# Mutating a minibinder against a bacterial ester cyclase

Target, a bacterial ester cyclase: MTGTEVSGHDEAEALKSVVRRNTEQVQGQGDFALFEELFADDFVDHTPQPGTTPDKAGVLVLYKRLRGAFPDFRPEIHWQTVDAGIVTTFKTYHGTHLGEFLGIAATGRVIQFETVDAMRVRDGRITDHWGVANLYSVLQQLGQLPNP

Starting binder: GKVSPEEVEAIIKEAEKLKKDPKAVKKLIKIAKKMLKKTDRPRIKRLLERLLKALEKLEKFIEENGDKAKEAMERVGSFVQKIAKKILEELKQ

All structures and all effects of mutations below were inferred by computation, not measured.

## Mutant 1: A54D, F61Q, E71R

In binder helix 3, A54 rested on target P71, and F61 lay against target L98, A106, T107 and G108. Binder E71, in helix 4, touched target V110.

The combination was flagged for a large predicted loss of affinity. No reliable binding arrangement emerged. Putting polar groups on two nonpolar contacts may have been costly, though no mutation could be blamed individually.

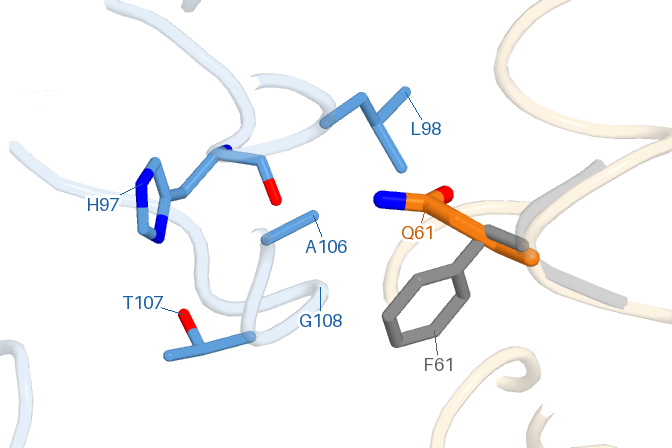
F61Q, overlaid on the parent's pose, with the old side chain gray, the new one orange and target H97, L98 and A106 to G108 blue. Each close-up shows one of several predicted models, with close polar atoms joined by dashes; the discussion ignores those that don't recur across predictions.

## Mutant 2: R50Y, A54R, E71V

Binder R50 hydrogen-bonded to the backbone of target G28 and F73, while lying near the similarly charged target R67. Binder A54 and E71 contacted target P71 and V110, respectively.

Relative to the parent sequence, this was predicted to be a far poorer binder. Its position on the target was uncertain. Arginine may have been too large for the space alanine occupied.

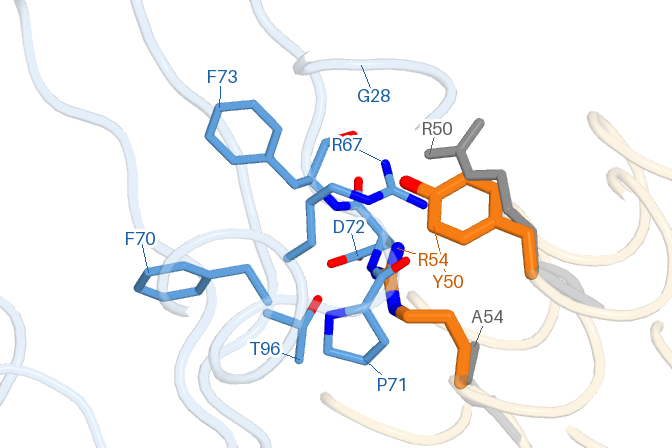
R50Y and A54R, overlaid on the parent's pose, near target G28, R67 and P71.

## Mutant 3: R46Q, K57F, L58K, F79A

Binder K57 hydrogen-bonded to the target's G68 backbone and lay along G68, P71 and L98. Binder R46 grazed target Q29 to D31, L58 grazed target L98, and F79, in helix 4, leaned on target D72.

Predicted binding after these mutations was much weaker, with no dependable placement. Phenylalanine cannot supply lysine's side-chain hydrogen bond, and alanine offers little packing surface; either could have contributed.

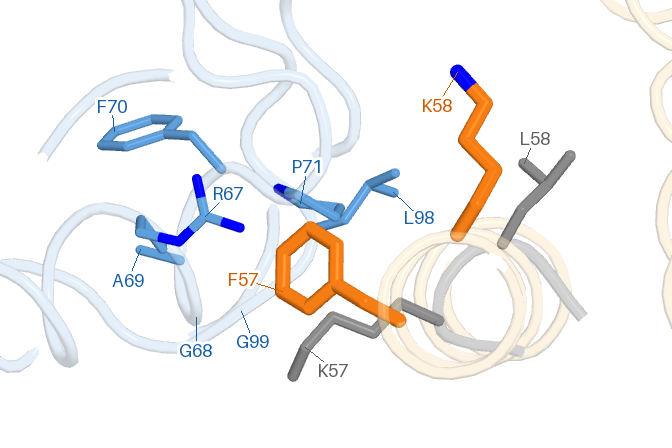
K57F and L58K, overlaid on the parent's pose, near target G68, P71 and L98.

## Mutant 4: R46N, K57I, F61Y, A72Y

Binder K57 and F61 both met target L98, with K57 also bonding to target G68. Binder R46 skimmed target Q29 to D31, and A72 skimmed target T96, L98 and G108.

With these mutations, binding was expected to be far poorer. No convincing complex formed. The lysine's hydrogen bond was again removed, and two tyrosines may have crowded the patch around target L98.

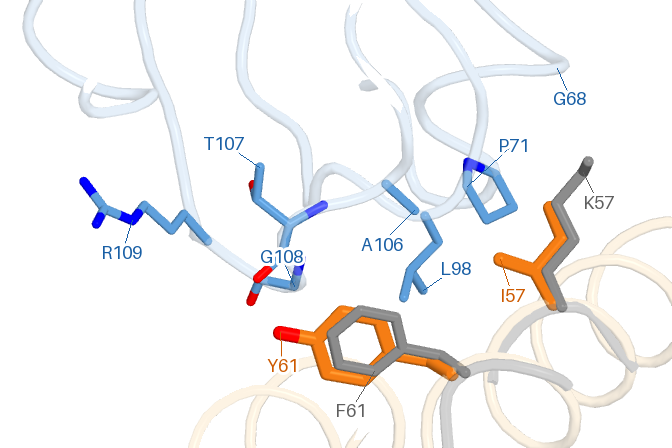
K57I and F61Y, overlaid on the parent's pose, near target G68, L98 and G108.

## Mutant 5: L58M

Binder L58, in helix 3, only brushed target L98.

The mutation left the modelled binder about as sticky as before, and the parent sequence was kept. The longer, flexible methionine did pack against L98, but an added contact need not bring an advantage.

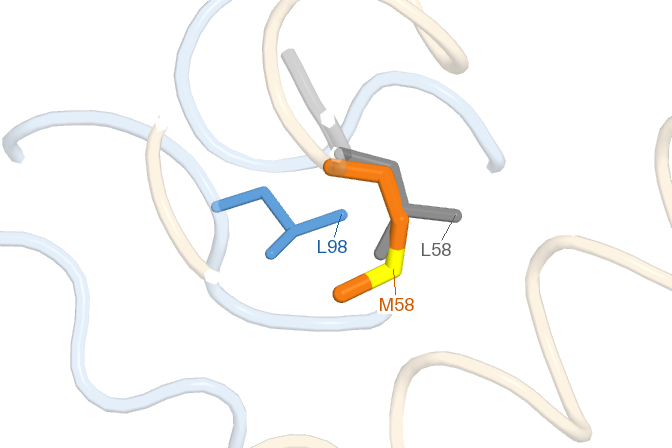
L58M beside target L98.

## Mutant 6: F61Q, R75F, K82Q

Binder F61 covered target L98 and A106 to G108. In helix 4, R75 lay on target V110, and K82 sat near another positive charge, target R74.

The computed verdict was strongly detrimental, and the binder could not be placed reliably. Any relief of repulsion at position 82 was apparently outweighed, perhaps by the loss of the ring at 61.

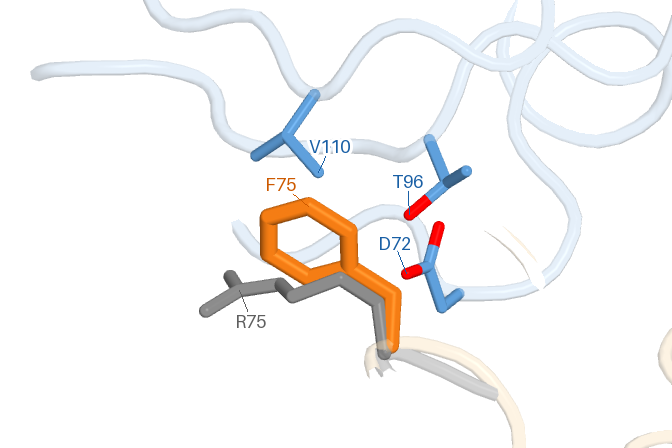
R75F, overlaid on the parent's pose, near target D72, T96 and V110.

## Mutant 7: F61E, A72L, F79Y

Binder F61 and A72 both bordered target L98 and G108, the alanine only lightly. Binder F79 rested on target D72.

This set was flagged for a steep predicted drop in affinity. It yielded no trustworthy structure of the complex. Burying glutamate against a largely nonpolar patch would be unfavorable, although the other two mutations may also have mattered.

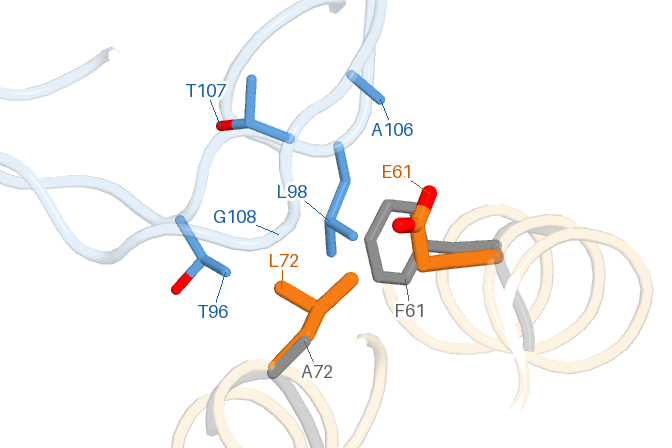
F61E and A72L, overlaid on the parent's pose, near target T96, L98 and G108.

## Mutant 8: K53I, L58Y, F61I, E71A

Binder K53, in helix 3, lightly touched target R67, G68 and P71. Binder L58 and F61 adjoined target L98, and E71 met target V110.

Against the parent sequence, this mutant was modelled as a much poorer binder, with no clear docking position. Isoleucine kept position 61 hydrophobic, so the flat shape of phenylalanine might matter too, but four simultaneous mutations could not establish that.

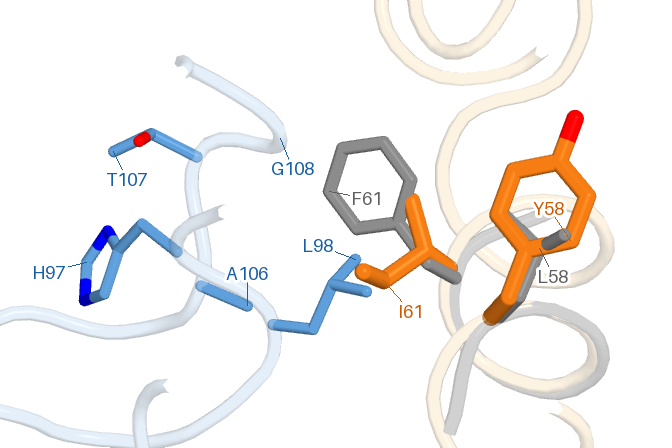
F61I and L58Y, overlaid on the parent's pose, near target L98 and A106 to G108.

## Mutant 9: R50Q, K53H, L58Y

Binder R50 bonded to the backbone of target G28 and F73. Binder K53 had faint contact with target R67, G68 and P71, as did L58 with target L98.

Predicted binding afterward was about the same, so the parent sequence stayed. Binder Q50 packed against target Q29 and bonded to its backbone, H53 bonded to the target's R67 backbone and rested on P71, and Y58 met target L98. These contacts may simply have offset those lost.

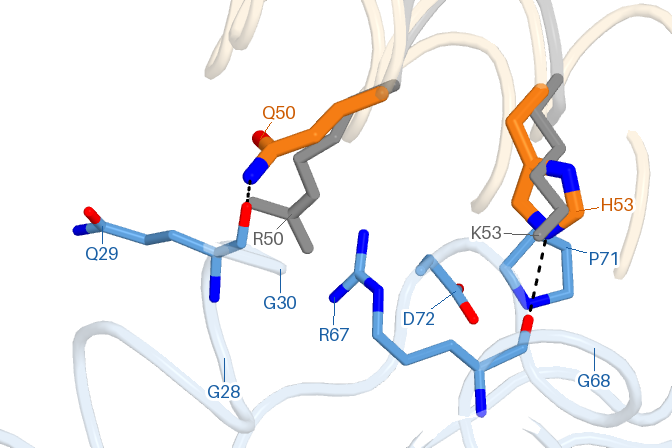
R50Q and K53H near target Q29, R67 and P71.

## Mutant 10: R50Y, F61T, R75S

Binder R50 reached the backbone of target G28 and F73, F61 spanned target L98 and A106 to G108, and R75 touched target V110.

With these mutations, binding was expected to be much poorer. Yet new hydrogen bonds appeared: binder Y50 to the target's Q29 backbone, S75 to target T96, and A72 to target G108, backbone to backbone. Binder E71 also met target R109. However, T61 retained only target L98, suggesting that the additions could not replace the ring's broad packing.

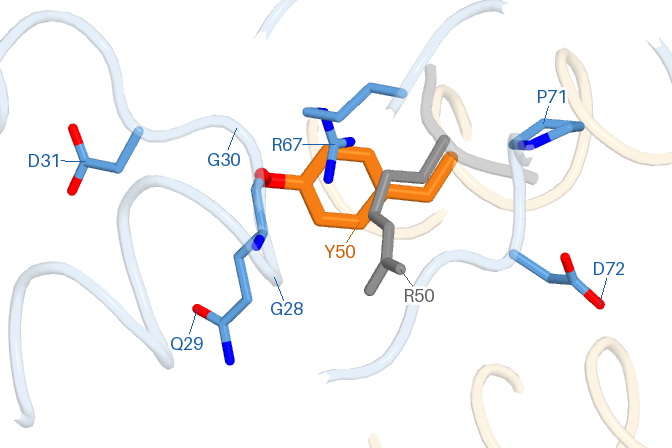
R50Y near target G28, Q29 and R67.

## Mutant 11: L51I

Binder L51, in helix 3, made no consistent contact with the target.

In the prediction, the mutation made the binder neither more nor less sticky, and it was not retained. Isoleucine also stayed clear of the target. Neighboring binder R50 lost its bond to the target's F73 backbone, at no evident cost.

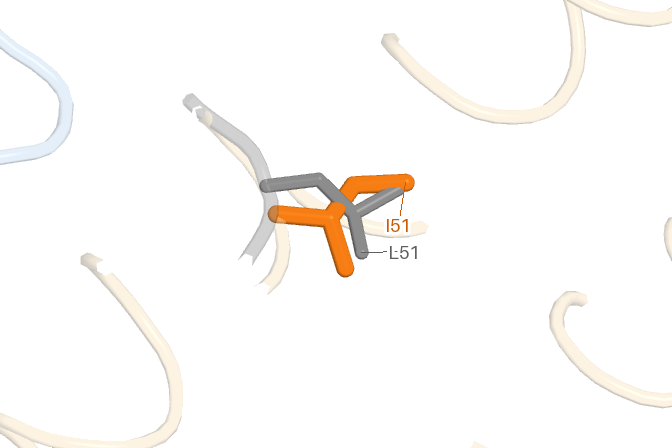
L51I, with no target residue close enough to be drawn.

## Mutant 12: R50A, K53I, K57R, E71D

Binder R50 and K57 both bonded to target backbone, at G28 and F73 and at G68, respectively. Binder K53 grazed target R67, G68 and P71, and E71 lay on target V110.

The computed verdict was detrimental. Binder R57 kept the G68 bond, and I53 packed on target P71, while A54 lost that contact. The shorter A50 and D71 no longer reached the target consistently, which plausibly explained part of the decline.

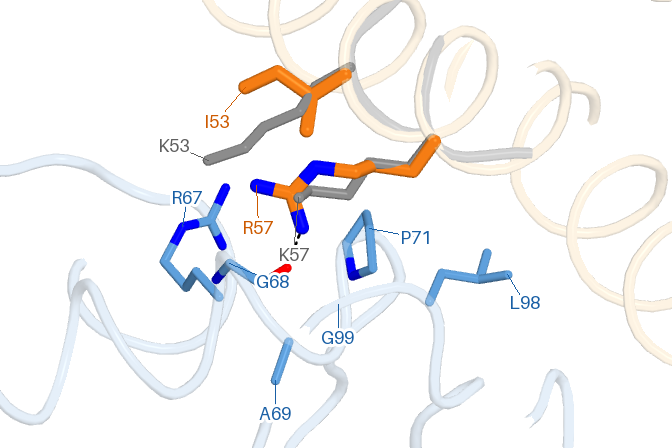
K57R and K53I near target R67, G68, P71 and L98.

## Mutant 13: R43H, R50Q, L51I, R75H

Binder R43 and L51, both in helix 3, had no lasting target contacts. Binder R50 bonded to target G28 and F73 near R67, and R75 touched target V110.

The mutant was flagged for a predicted affinity gain and became the parent sequence. Binder Q50 bonded to the target's Q29 backbone, H75 kept V110, and H43 and I51 remained out of contact. Removing positive charge near target R67 may have helped, but R50Q had also appeared in the neutral mutant 9, so credit belonged to the combination.

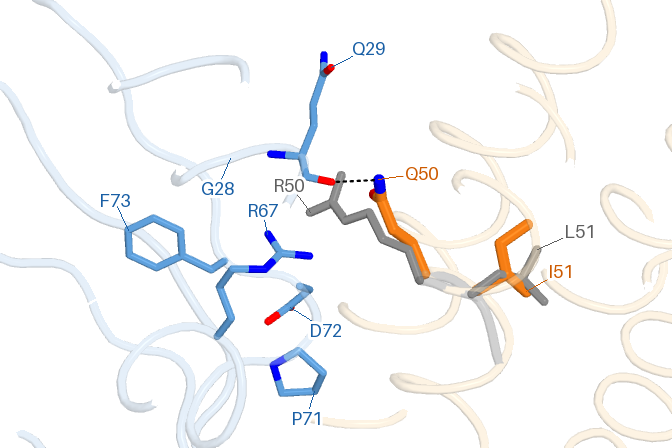
R50Q and L51I near target G28, Q29, R67 and F73.

## Mutant 14: K53Y, E71Y, F79H

Binder K53 skimmed target R67, G68 and P71, while E71 and F79 packed against target V110 and D72, respectively.

Relative to the new parent sequence, this was predicted to be a far poorer binder. Binder Y53 settled on target P71 and H79 kept target D72, but Y71 hardly reached V110. That weakened contact was one possible cause.

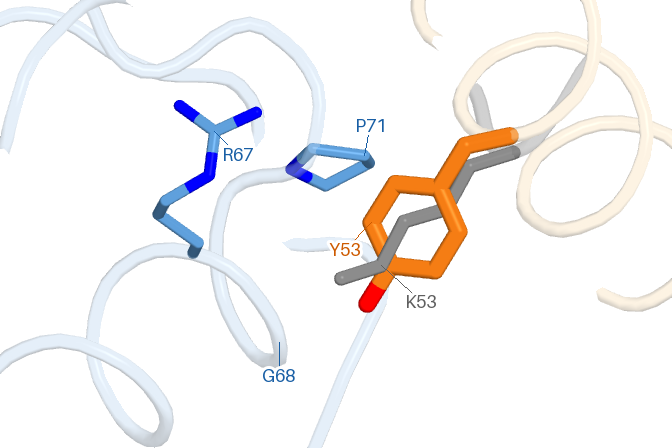
K53Y near target R67, G68 and P71.

## Mutant 15: K86Q

Binder K86, in helix 4, just reached target Q29.

Predicted binding after K86Q was essentially unchanged, and lysine was kept. Glutamine made no persistent contact, suggesting that this light touch had contributed little.

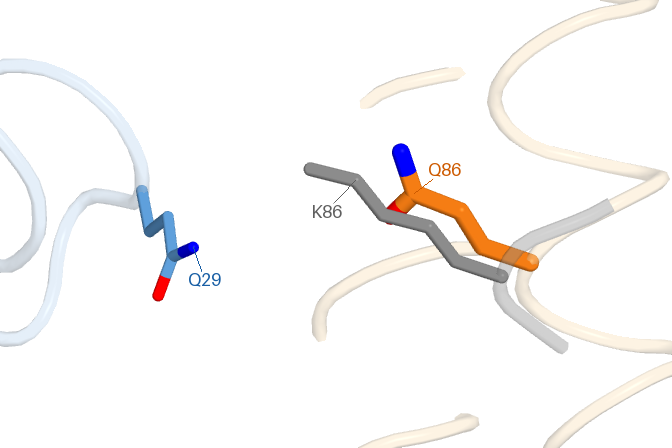
K86Q beside target Q29.

## Mutant 16: E71F

Binder E71 packed against V110, on a target strand.

With this single mutation, binding was expected to be far poorer. Phenylalanine only grazed V110, although a hydrophobic ring might seem a natural partner for valine. The site may suit a slender, flexible side chain, and glutamate's charge may complement nearby target R109. The contacts alone did not explain so large a loss.

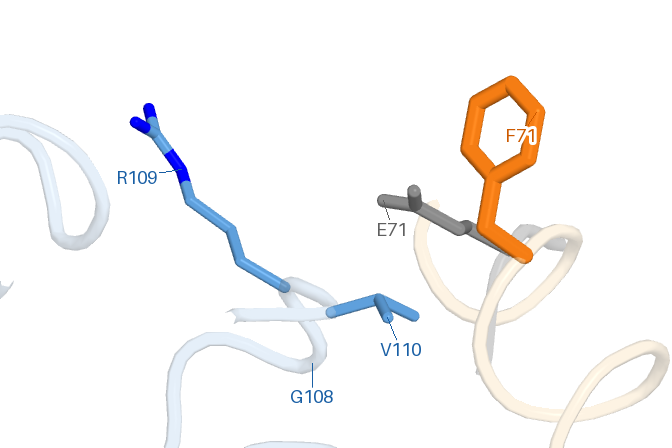
E71F near target G108, R109 and V110.

## Mutant 17: Q50L

Binder Q50 hydrogen-bonded to the backbone of target Q29.

The mutation made the modelled binder stickier, and it was carried forward. Leucine gave up the hydrogen bond and packed against Q29 instead. An exposed hydrogen bond competes with water, so a well-fitting nonpolar contact may have been worth more here.

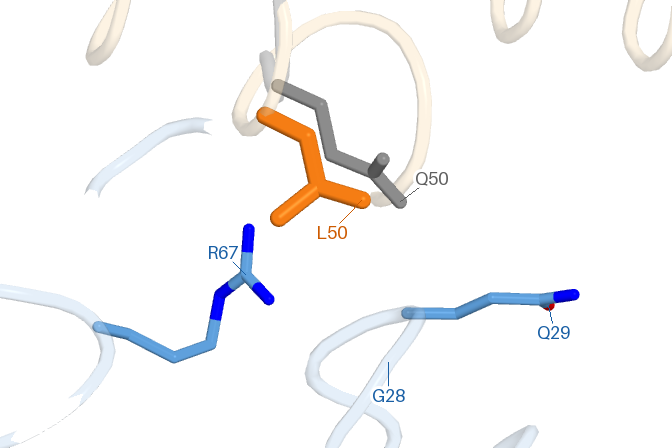
Q50L near target G28, Q29 and R67.

## Mutant 18: K53D, V76I, K82R

Binder K53 now brushed only target P71. In helix 4, V76 lightly touched target D72 and L98, and K82 sat near target R74.

The computed verdict was beneficial, and all three mutations were kept. Binder I76 packed against both D72 and L98, D53 grazed target R67 and P71, and R82 remained near R74. Binder K86 gained packing on target Q29, while K57 lost target L98. Isoleucine's extra carbon and a negative charge near R67 were plausible contributors, but neither was tested alone.

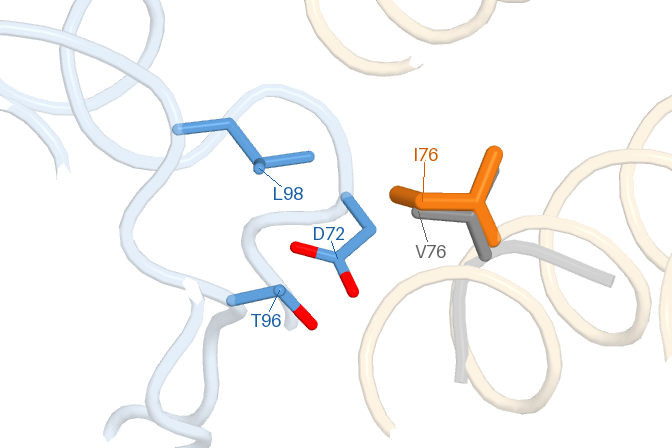
V76I near target D72, T96 and L98.

## What the target wants from a binder

The best design was mutant 18: GKVSPEEVEAIIKEAEKLKKDPKAVKKLIKIAKKMLKKTDRPHIKRLLELILDALEKLEKFIEENGDKAKEAMEHIGSFVQRIAKKILEELKQ

It carried R43H, R50L, L51I, K53D, R75H, V76I and K82R. It was predicted to bind far better than the starting binder, with a confidently modelled interface.

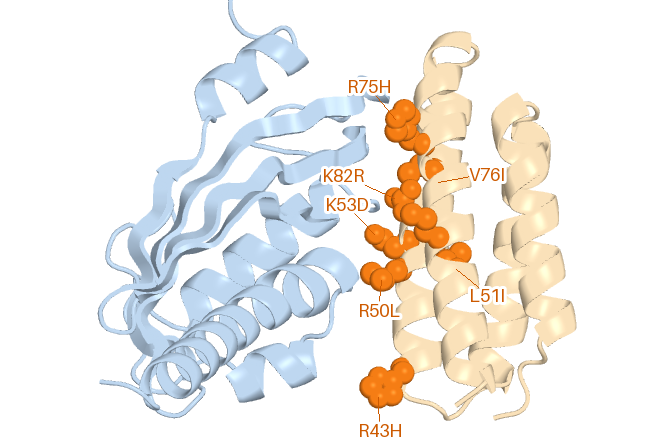
The whole final complex, with the target pale blue, the binder pale orange and side chains that differ from the start as orange spheres.

On binder helix 3, the predictions favored phenylalanine at 61 over target L98 and A106 to G108, a small alanine at 54 against target P71, and a long hydrogen-bond donor at 57 for the target's G68 backbone. Every mutant altering these positions fared worse, though always with other mutations present. Leucine at 50, against target Q29, was the only gain shown in isolation. Binder R46 ended with a salt bridge to target D31 and a hydrogen bond to the Q29 backbone.

On helix 4, the predictions favored glutamate at 71 and histidine at 75 beside target V110, isoleucine at 76 against target D72 and L98, and phenylalanine at 79 on D72. Of these, only position 71 was tested alone.

The predictions argued against an aromatic ring at binder position 71 and, less directly, against bulk at 54 or 72 and polar residues at 61. Positive charge near target R67 appeared dispensable, while binder positions 51, 58 and 86 tolerated modest substitutions without a predicted gain.